User: An arginine on a target loop offers both a positive charge and a long stalk to lean on, close to a greasy patch of helix. That is the site on this Uma2 family endonuclease from a Thermomicrobiales bacterium, and the binder is a 69-residue minibinder.

Target: MVTTRTITAAELLVMGSDVPYELIQGELVSVSPSSIKSNMILSNIHGAIFAFVRSRKLGLLSVGEGGYLLESNPDTVVAPDIGFVVRDRLPDPIPARGYLPVRPDLIVEVISPTDERSEIERKQALYDRIEVPVVWWIDPRRETASVHVPGQPVQVIDRTGQLDGGDLLPGFTLKLAEIFDEL

Starting binder: MKTKDEQLEEAYRDAGRLLARSGGRSSLEDYMRFISIRSRFEELAGDDYTVEDFRRRVLVALDEERRKQ

Predicted starting complex, target first:
């Protein structure tokens, strides 16, 4: 009898592929390439957070393909567009190899035109399950941000508003117009 | 005392066995053991071997272990 089996994070590391993959509860999920516009928006967001975090030594900020091992047995490995881990929750030393086995405190995802709604919902369900304290979904088409905090209604912010770092990044603000009005 | 080549062989065979026995499910501890084995391989190999060399050798060892099962 042939059984469907899950893939481990270690197996993902050795597989090699022309196409990047994530792993959700042991299932491979292909990652679509992002557009140049989505990358510009990501760069604007990352730059603002980086300036704030770095000057205050608040923690580790990742961008792009930095992978996190978020669940085990079966394994979940995702690479959010931006991940932030407060300094006190980082391993010492930070691993030079493989995935960081620490849940981020902030995740930022920039929606790509090729992203399907079901994929976005699956990722948010994961972030809910592992209780990520703050998740920002940036929608370039609608020019909005959706803010997810456990136990709170989703807050939707349009381009007249701003993202607020809250208790996680005290004093941080980022106007949505600055994210989207680069051109 | 084991030679460098024997230690490198042991490392990627240990990794292959670890992957083979997981059955697609492994603990965080097993994951960290895999990372430790990879780090040991890289320390021994220095600049003579690449991450791709490690991956290929581990995949060969994994295939061999799966054929025994």
């Amino acid at each position: 009898m042939v059984t469907t089996r899950t893939i481990t994070a270690a197996e993902l590391l050795v597989m090699g592929s022309d196409v990047p993959y994530e792993l959700i509860q042991g299932e491979l999920v292909s990652v679509s390439p992002s557009s140049i516009k989505s990358n510009m928006i990501l760069s604007n967001i990352h730059g603002a957070i980086f300036a704030f975090v770095r000057s205050r030594k608040l923690g580790l900020l990742s961008v792009g393909e930095g992978g996190y091992l978020l669940e085990s047995n079966p394994d979940t490995v995702v690479a959010p567009d931006i991940g932030f881990v407060v300094r006190d929750r980082l391993p010492d030393p930070i691993p030079a190899r493989g995935y960081l086995p620490v849940r981020p405190d902030l995740i930022v995802e920039v929606i790509s035109p090729t992203d399907e709604r079901s994929e976005i919902e699956r990722k948010q369900a994961l972030y809910d399950r592992i209780e990520v304290p703050v998740v920002w979904w940036i929608d370039p088409r609608r020019e909005t941000a959706s803010v997810h905090v456990p136990g709170q209604p989703v807050q939707v912010i349009d381009r007249t508003g701003q993202l607020d770092g809250g208790d996680l990044l005290p004093g941080f603000t980022l106007k949505l117009a600055e994210i989207f009005d680069e051109l | 005392m084991k030679t460098k080549d024997e230690q490198l062989e042991e490392a990627y065979r240990d990794a292959g066995r670890l992957l083979a026995r997981s059955g697609g499910r492994s603990s965080l501890e097993d994951y960290m053991r895999f990372i430790s084995i990879r780090s040991r391989f890289e320390e021994l190999a220095g600049d003579d071997y690449t991450v791709e060399d490690f991956r290929r050798r581990v995949l060969v060892a994994l295939d061999e272990e799966r054929r025994k099962q």

How do they meet?

Reply: The arginine is target R97, and the patch is A10, L13 and V14. Three binder helices gather around them, while a binder loop meets target T6, N73 and P74. Every structure and binding outcome here is a computer prediction, with nothing measured. Mutations are always in the binder, and the residues they contact are the target's.

User: L28 grazes L69, S72 and P101, and E42 forms a salt bridge with R97. Do L28→D and E42→K make a better binder?

Reply: No, it is predicted to be far poorer, and no reliable pose emerges. Lysine may repel R97, and aspartate may dislike its partly greasy surroundings.

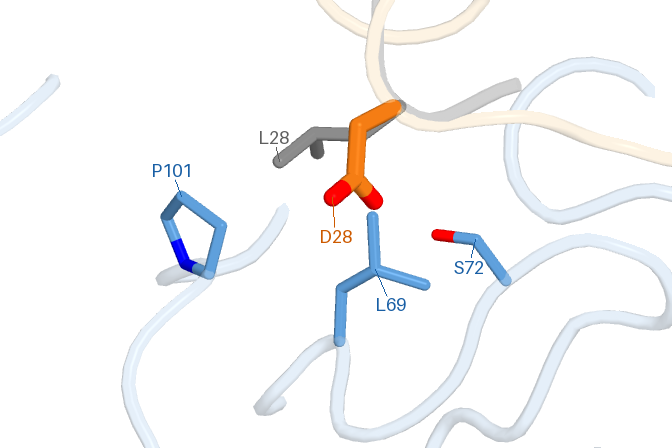
L28→D on the earlier pose near L69, S72 and P101, with the old side chain gray, the new one orange and the target blue. Each close-up shows one of several predicted models, with close polar atoms joined by dashes; the text counts only contacts that most of the models share.

User: R38 sits near the like-charged R97, and R57 has no lasting contact. With R38→W and R57→L, would the binder lose grip?

Reply: No, its predicted grip tightens greatly, and this becomes the working design. W38 lies against L13 and R97, while L57 stays off the target. Trading repulsion for a broad aromatic surface is the likely gain, though the two mutations are not separated.

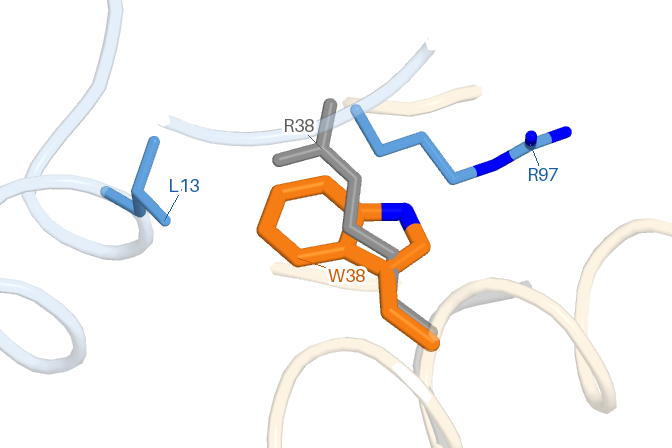
R38→W beside target L13 and R97.

User: L19 rests on A10 and V14, and L59 on V14. Would L19→K and L59→Q hurt how the binder sticks?

Reply: Yes, they are predicted to hurt badly, leaving no trustworthy pose. Two polar ends probably make poor cover for the greasy patch.

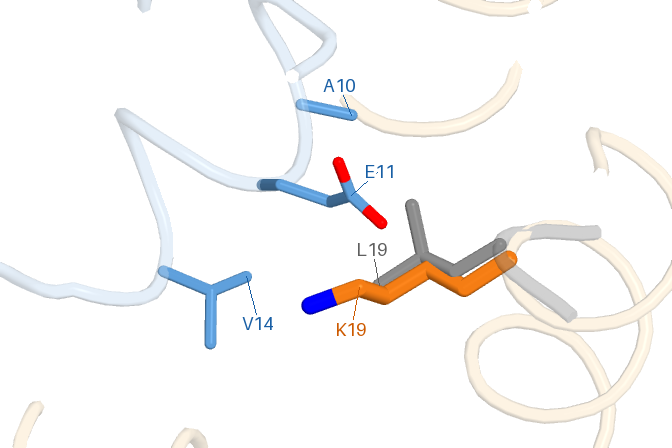
L19→K near target A10, E11 and V14.

User: At those same leucines, do L19→I and L59→K give a better binder?

Reply: Yes, it is predicted to be better, and both mutations carry forward. I19 touches A10, E11 and V14, K59 only brushes V14, and binder F34 regains contact with L13. Since 59 accepts a charge, the lysine at 19 looks the likelier culprit in the previous design.

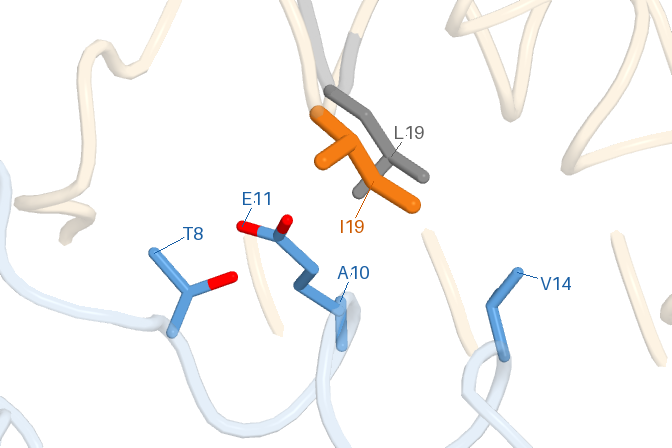
L19→I among target T8, A10, E11 and V14.

User: I19 covers A10, E11 and V14, while L62 skims E11. Would I19→V and L62→F loosen the grip?

Reply: Yes, the modelled grip loosens. V19 no longer reaches V14, although binder K59 moves onto it. F62 leans on E11, and binder R66 loses its salt bridge there. Valine may be too short, or the ring may crowd out that charge pair.

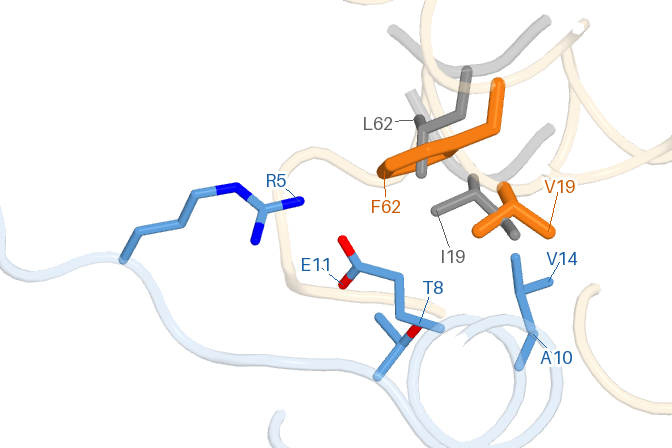
I19→V and L62→F around target A10, E11 and V14.

User: V58 sits against V14, which K59 just brushes. Would V58→R and K59→R hurt binding?

Reply: Yes, a large loss is predicted. R58 still meets V14, but R59 has no stable partner, and binder I19 and F34 lose A10 and L13 respectively. A long, charged side chain at 58 may pry the helices off the patch.

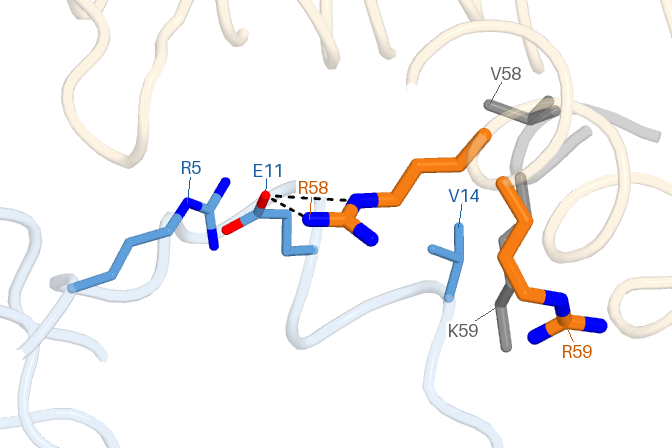
V58→R and K59→R near target R5, E11 and V14, with the old binder laid onto the new pose.

User: G24 makes a backbone hydrogen bond to T6, and R66 pairs with E11. Is the G24→L, R66→K version a better binder?

Reply: No, it is computed to be much poorer. L24 lies on R5 and T6 without that hydrogen bond. Binder S26 gains a bond to D75, but R25 lets go of N73 and P74. K66 keeps the salt bridge, though it sits near positive R5. The loop may need a shape that glycine adopts most easily.

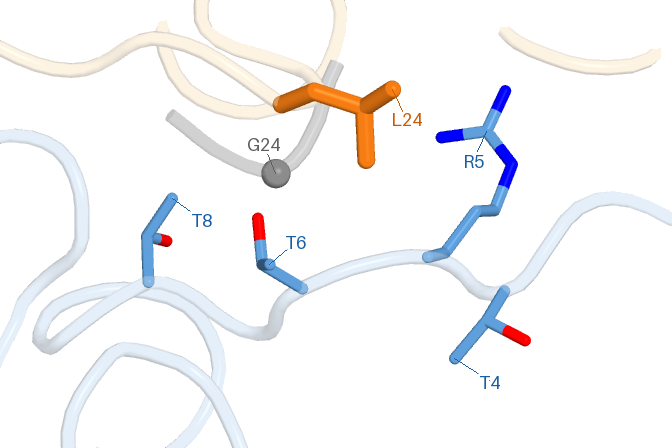
G24→L beside target T4, R5, T6 and T8.

User: R25 hydrogen-bonds to N73 and rests on P74, and W38 spans L13 and R97. R55 bonds to the L13 backbone and touches V14 and G16. Would R25→L, W38→Y and R55→V cost grip?

Reply: Yes, the predicted grip weakens sharply, with no dependable pose. Leucine and valine cannot replace the arginines' side-chain hydrogen bonds, and tyrosine offers a smaller ring. Any of the three could be responsible.

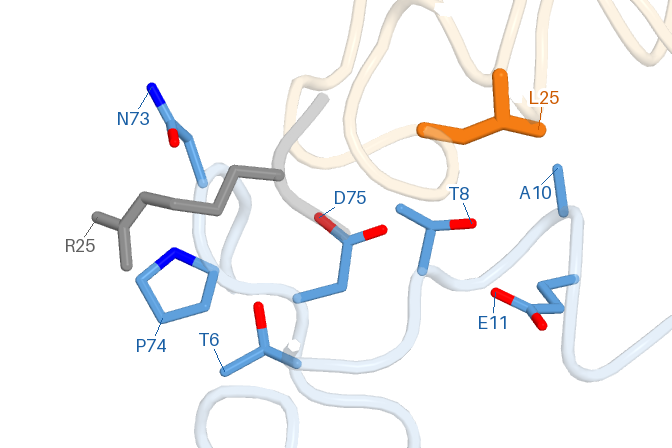
R25→L on the earlier pose near target T6, N73, P74 and D75.

User: R25 holds N73 and P74, L28 grazes L69, S72 and P101, and S39 hydrogen-bonds to R97. Would R25→N, L28→N and S39→E hurt sticking?

Reply: Yes, they are predicted to hurt. N25 only skims T8 and N73, and N28 loses P101. E39 forms a salt bridge with R97, and binder S26 and R66 pick up contacts, but these apparently fail to compensate. Asparagine is probably too short to do R25's job.

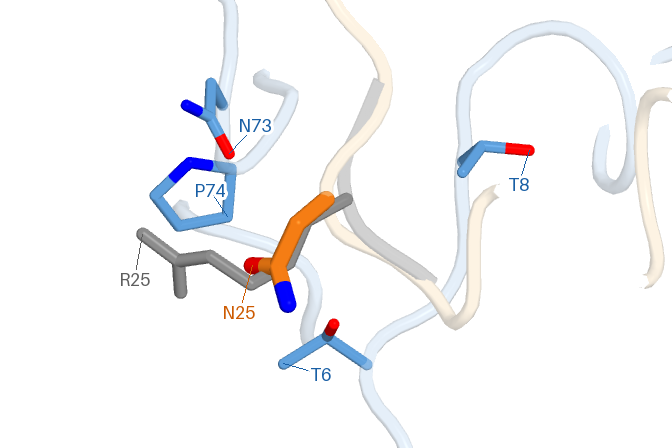
R25→N near target T6, T8, N73 and P74.

User: I19 lies across A10, E11 and V14, and V58 against V14. Do I19→P and V58→A improve the binder?

Reply: No, it is expected to bind far more poorly, and its placement is uncertain. Proline likely disrupts the first helix, while alanine offers V14 less cover.

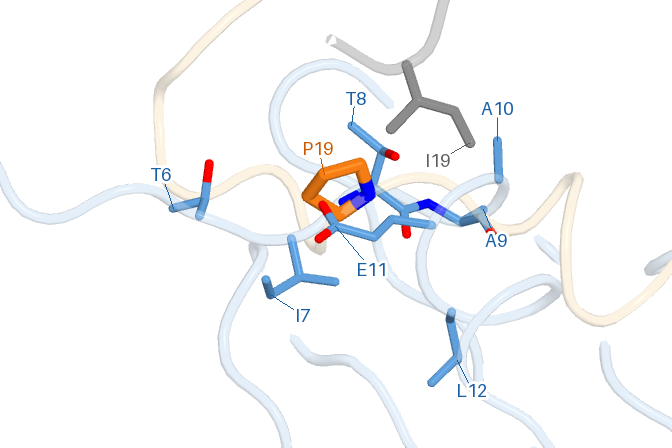
I19→P on the earlier pose near target T8, A9, A10 and E11.

User: L28 lightly touches L69, S72 and P101, and V58 meets V14. With L28→V and V58→M, does the grip slip?

Reply: Yes, the modelled grip loosens a great deal. V28 loses L69, M58 stays on V14, and binder S26 loses its backbone hydrogen bond with N73. The loop may shift, but these modest contact changes hardly explain so large a drop.

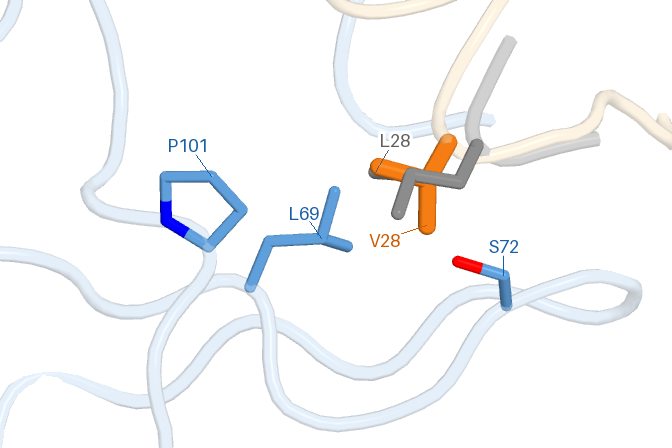
L28→V near target L69, S72 and P101.

User: S39 bonds to R97 and rests against it, F54 has no regular target contact, and L62 skims E11. Would S39→N, F54→W and L62→I hurt binding?

Reply: No, they are predicted to help, and all three join the working design. N39 keeps a hydrogen bond to R97, while W54 and I62 stay off the target. Binder K59 settles onto V14, and E42 loses its salt bridge with R97. Better packing within the binder is possible, but the contacts do not reveal which mutation helps.

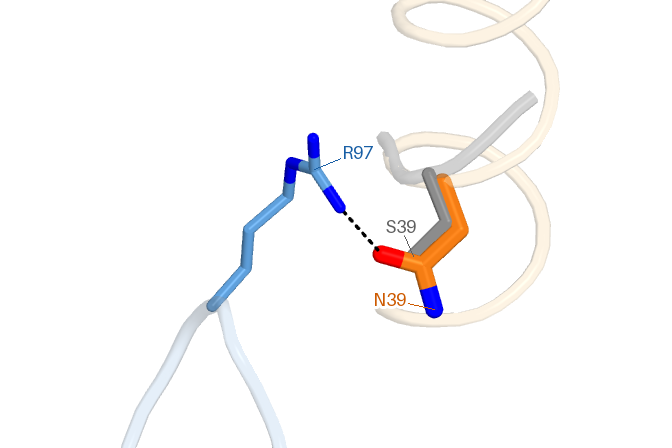
S39→N beside target R97.

User: R55 bonds to the L13 backbone and touches V14 and G16, while V58 rests on V14. Do R55→K and V58→G make a better binder?

Reply: No, the prediction is a far poorer one, even with the E42 salt bridge restored. K55 keeps only V14, which G58 hardly reaches. Arginine's hydrogen-bonding geometry may matter more than its charge, and glycine may both leave a gap and weaken the helix.

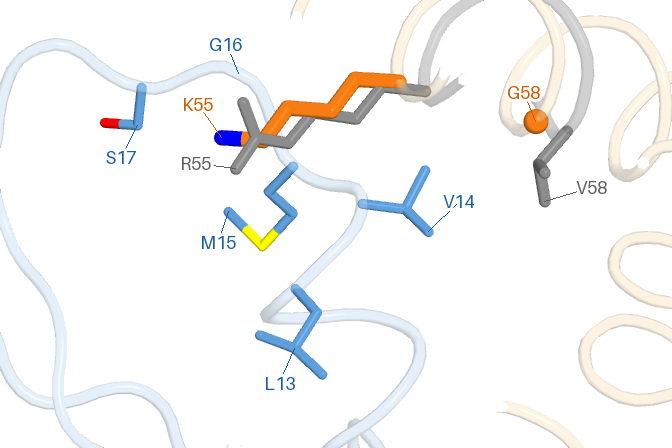
R55→K and V58→G near target L13, V14, M15 and G16.

User: Y31 nestles among A9, L13, L69 and Y99 and bonds to the Y99 backbone. F34 covers A10, L13 and V14, and R55 holds the L13 backbone. Would Y31→S, F34→H and R55→G loosen the grip?

Reply: Yes, severely in the prediction, with no credible pose remaining. Together they presumably strip away much of the greasy core and its hydrogen bonds, so their separate costs are unknown.

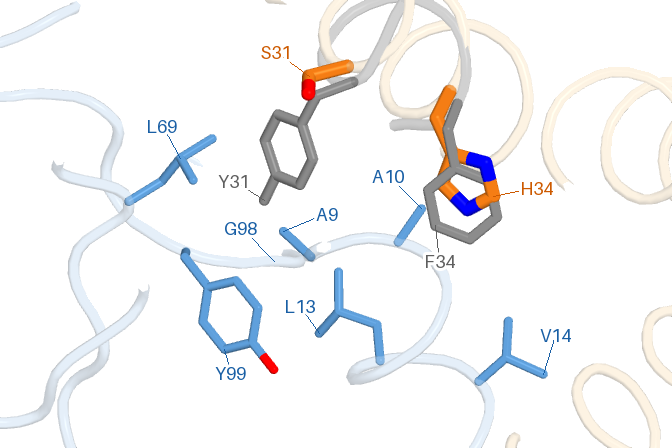
Y31→S and F34→H on the earlier pose near target A10, L13, V14, L69 and Y99.

User: F34 spans A10, L13 and V14, and E42 leans on R97. Would F34→I and E42→S hurt how it sticks?

Reply: Yes, they are expected to hurt greatly. I34 reaches only A10, which binder Y31 now also touches, and S42 hydrogen-bonds to R97. With R97 still engaged, uncovering L13 and V14 seems the likelier cause.

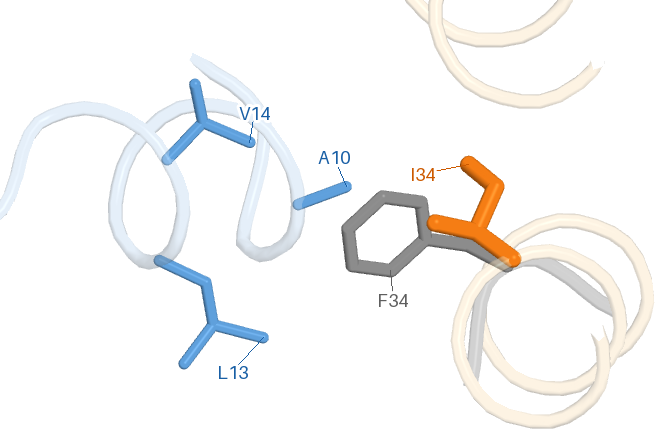
F34→I beside target A10, L13 and V14.

User: W38 bridges L13 and R97, and K59 touches V14 and M15. Is the W38→L, K59→L version a better binder?

Reply: No, it is predicted to be much poorer. L38 keeps only R97, and L59 only V14. Binder F34 loses L13 and N39 loses its bond to R97, though the E42 salt bridge returns. Earlier working designs carry L59, so suspicion falls on losing tryptophan's reach.

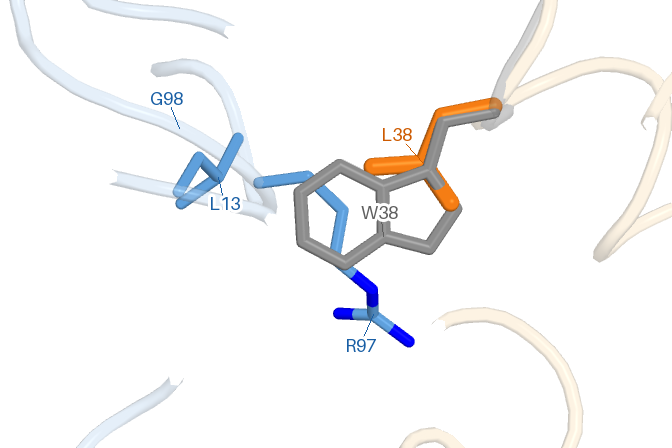
W38→L near target L13, R97 and G98.

User: Which design comes out best?

Reply: The one carrying L19→I, R38→W, S39→N, F54→W, R57→L, L59→K and L62→I. It is predicted to bind far better than the start, with a confidently modelled interface.

Final binder: MKTKDEQLEEAYRDAGRLIARSGGRSSLEDYMRFISIWNRFEELAGDDYTVEDWRRLVKVAIDEERRKQ

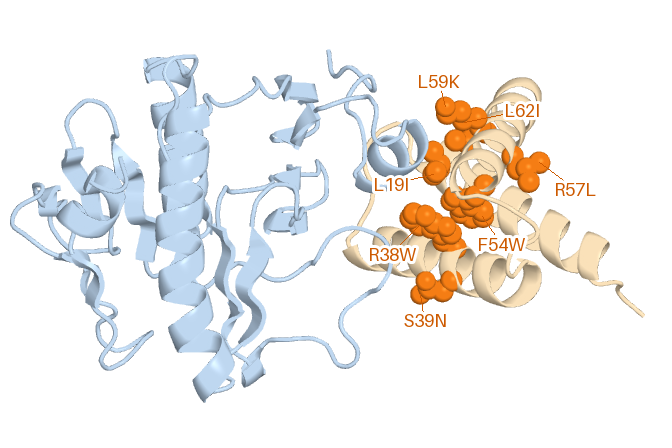
The final complex, with the target pale blue, the binder pale orange and side chains that differ from the start as orange spheres.

User: What does this target want from a binder?

Reply: The predictions favor broad, greasy cover for target A10, L13 and V14: aromatic rings at binder 31, 34 and 38, isoleucine at 19 and valine at 58. Y31 also bonds to the target's Y99 backbone, and W38 reaches from L13 to R97. Position 59 can take lysine.

Around that core, they favor binder R55 on the L13 backbone, R66 paired with E11, and a G24, R25, S26 loop bonded to T6 and N73, with leucine kept at 28. Target R97 suits a hydrogen-bonding partner at 39, and a salt bridge to it appears optional.

Since mutations come in groups, these preferences are inferences. The predictions argue against positive charge facing R97, smaller rings or aliphatic replacements in the aromatic core, charged or helix-breaking residues at 19 and 58, bulk at 24, and shorter side chains at 25 and 55.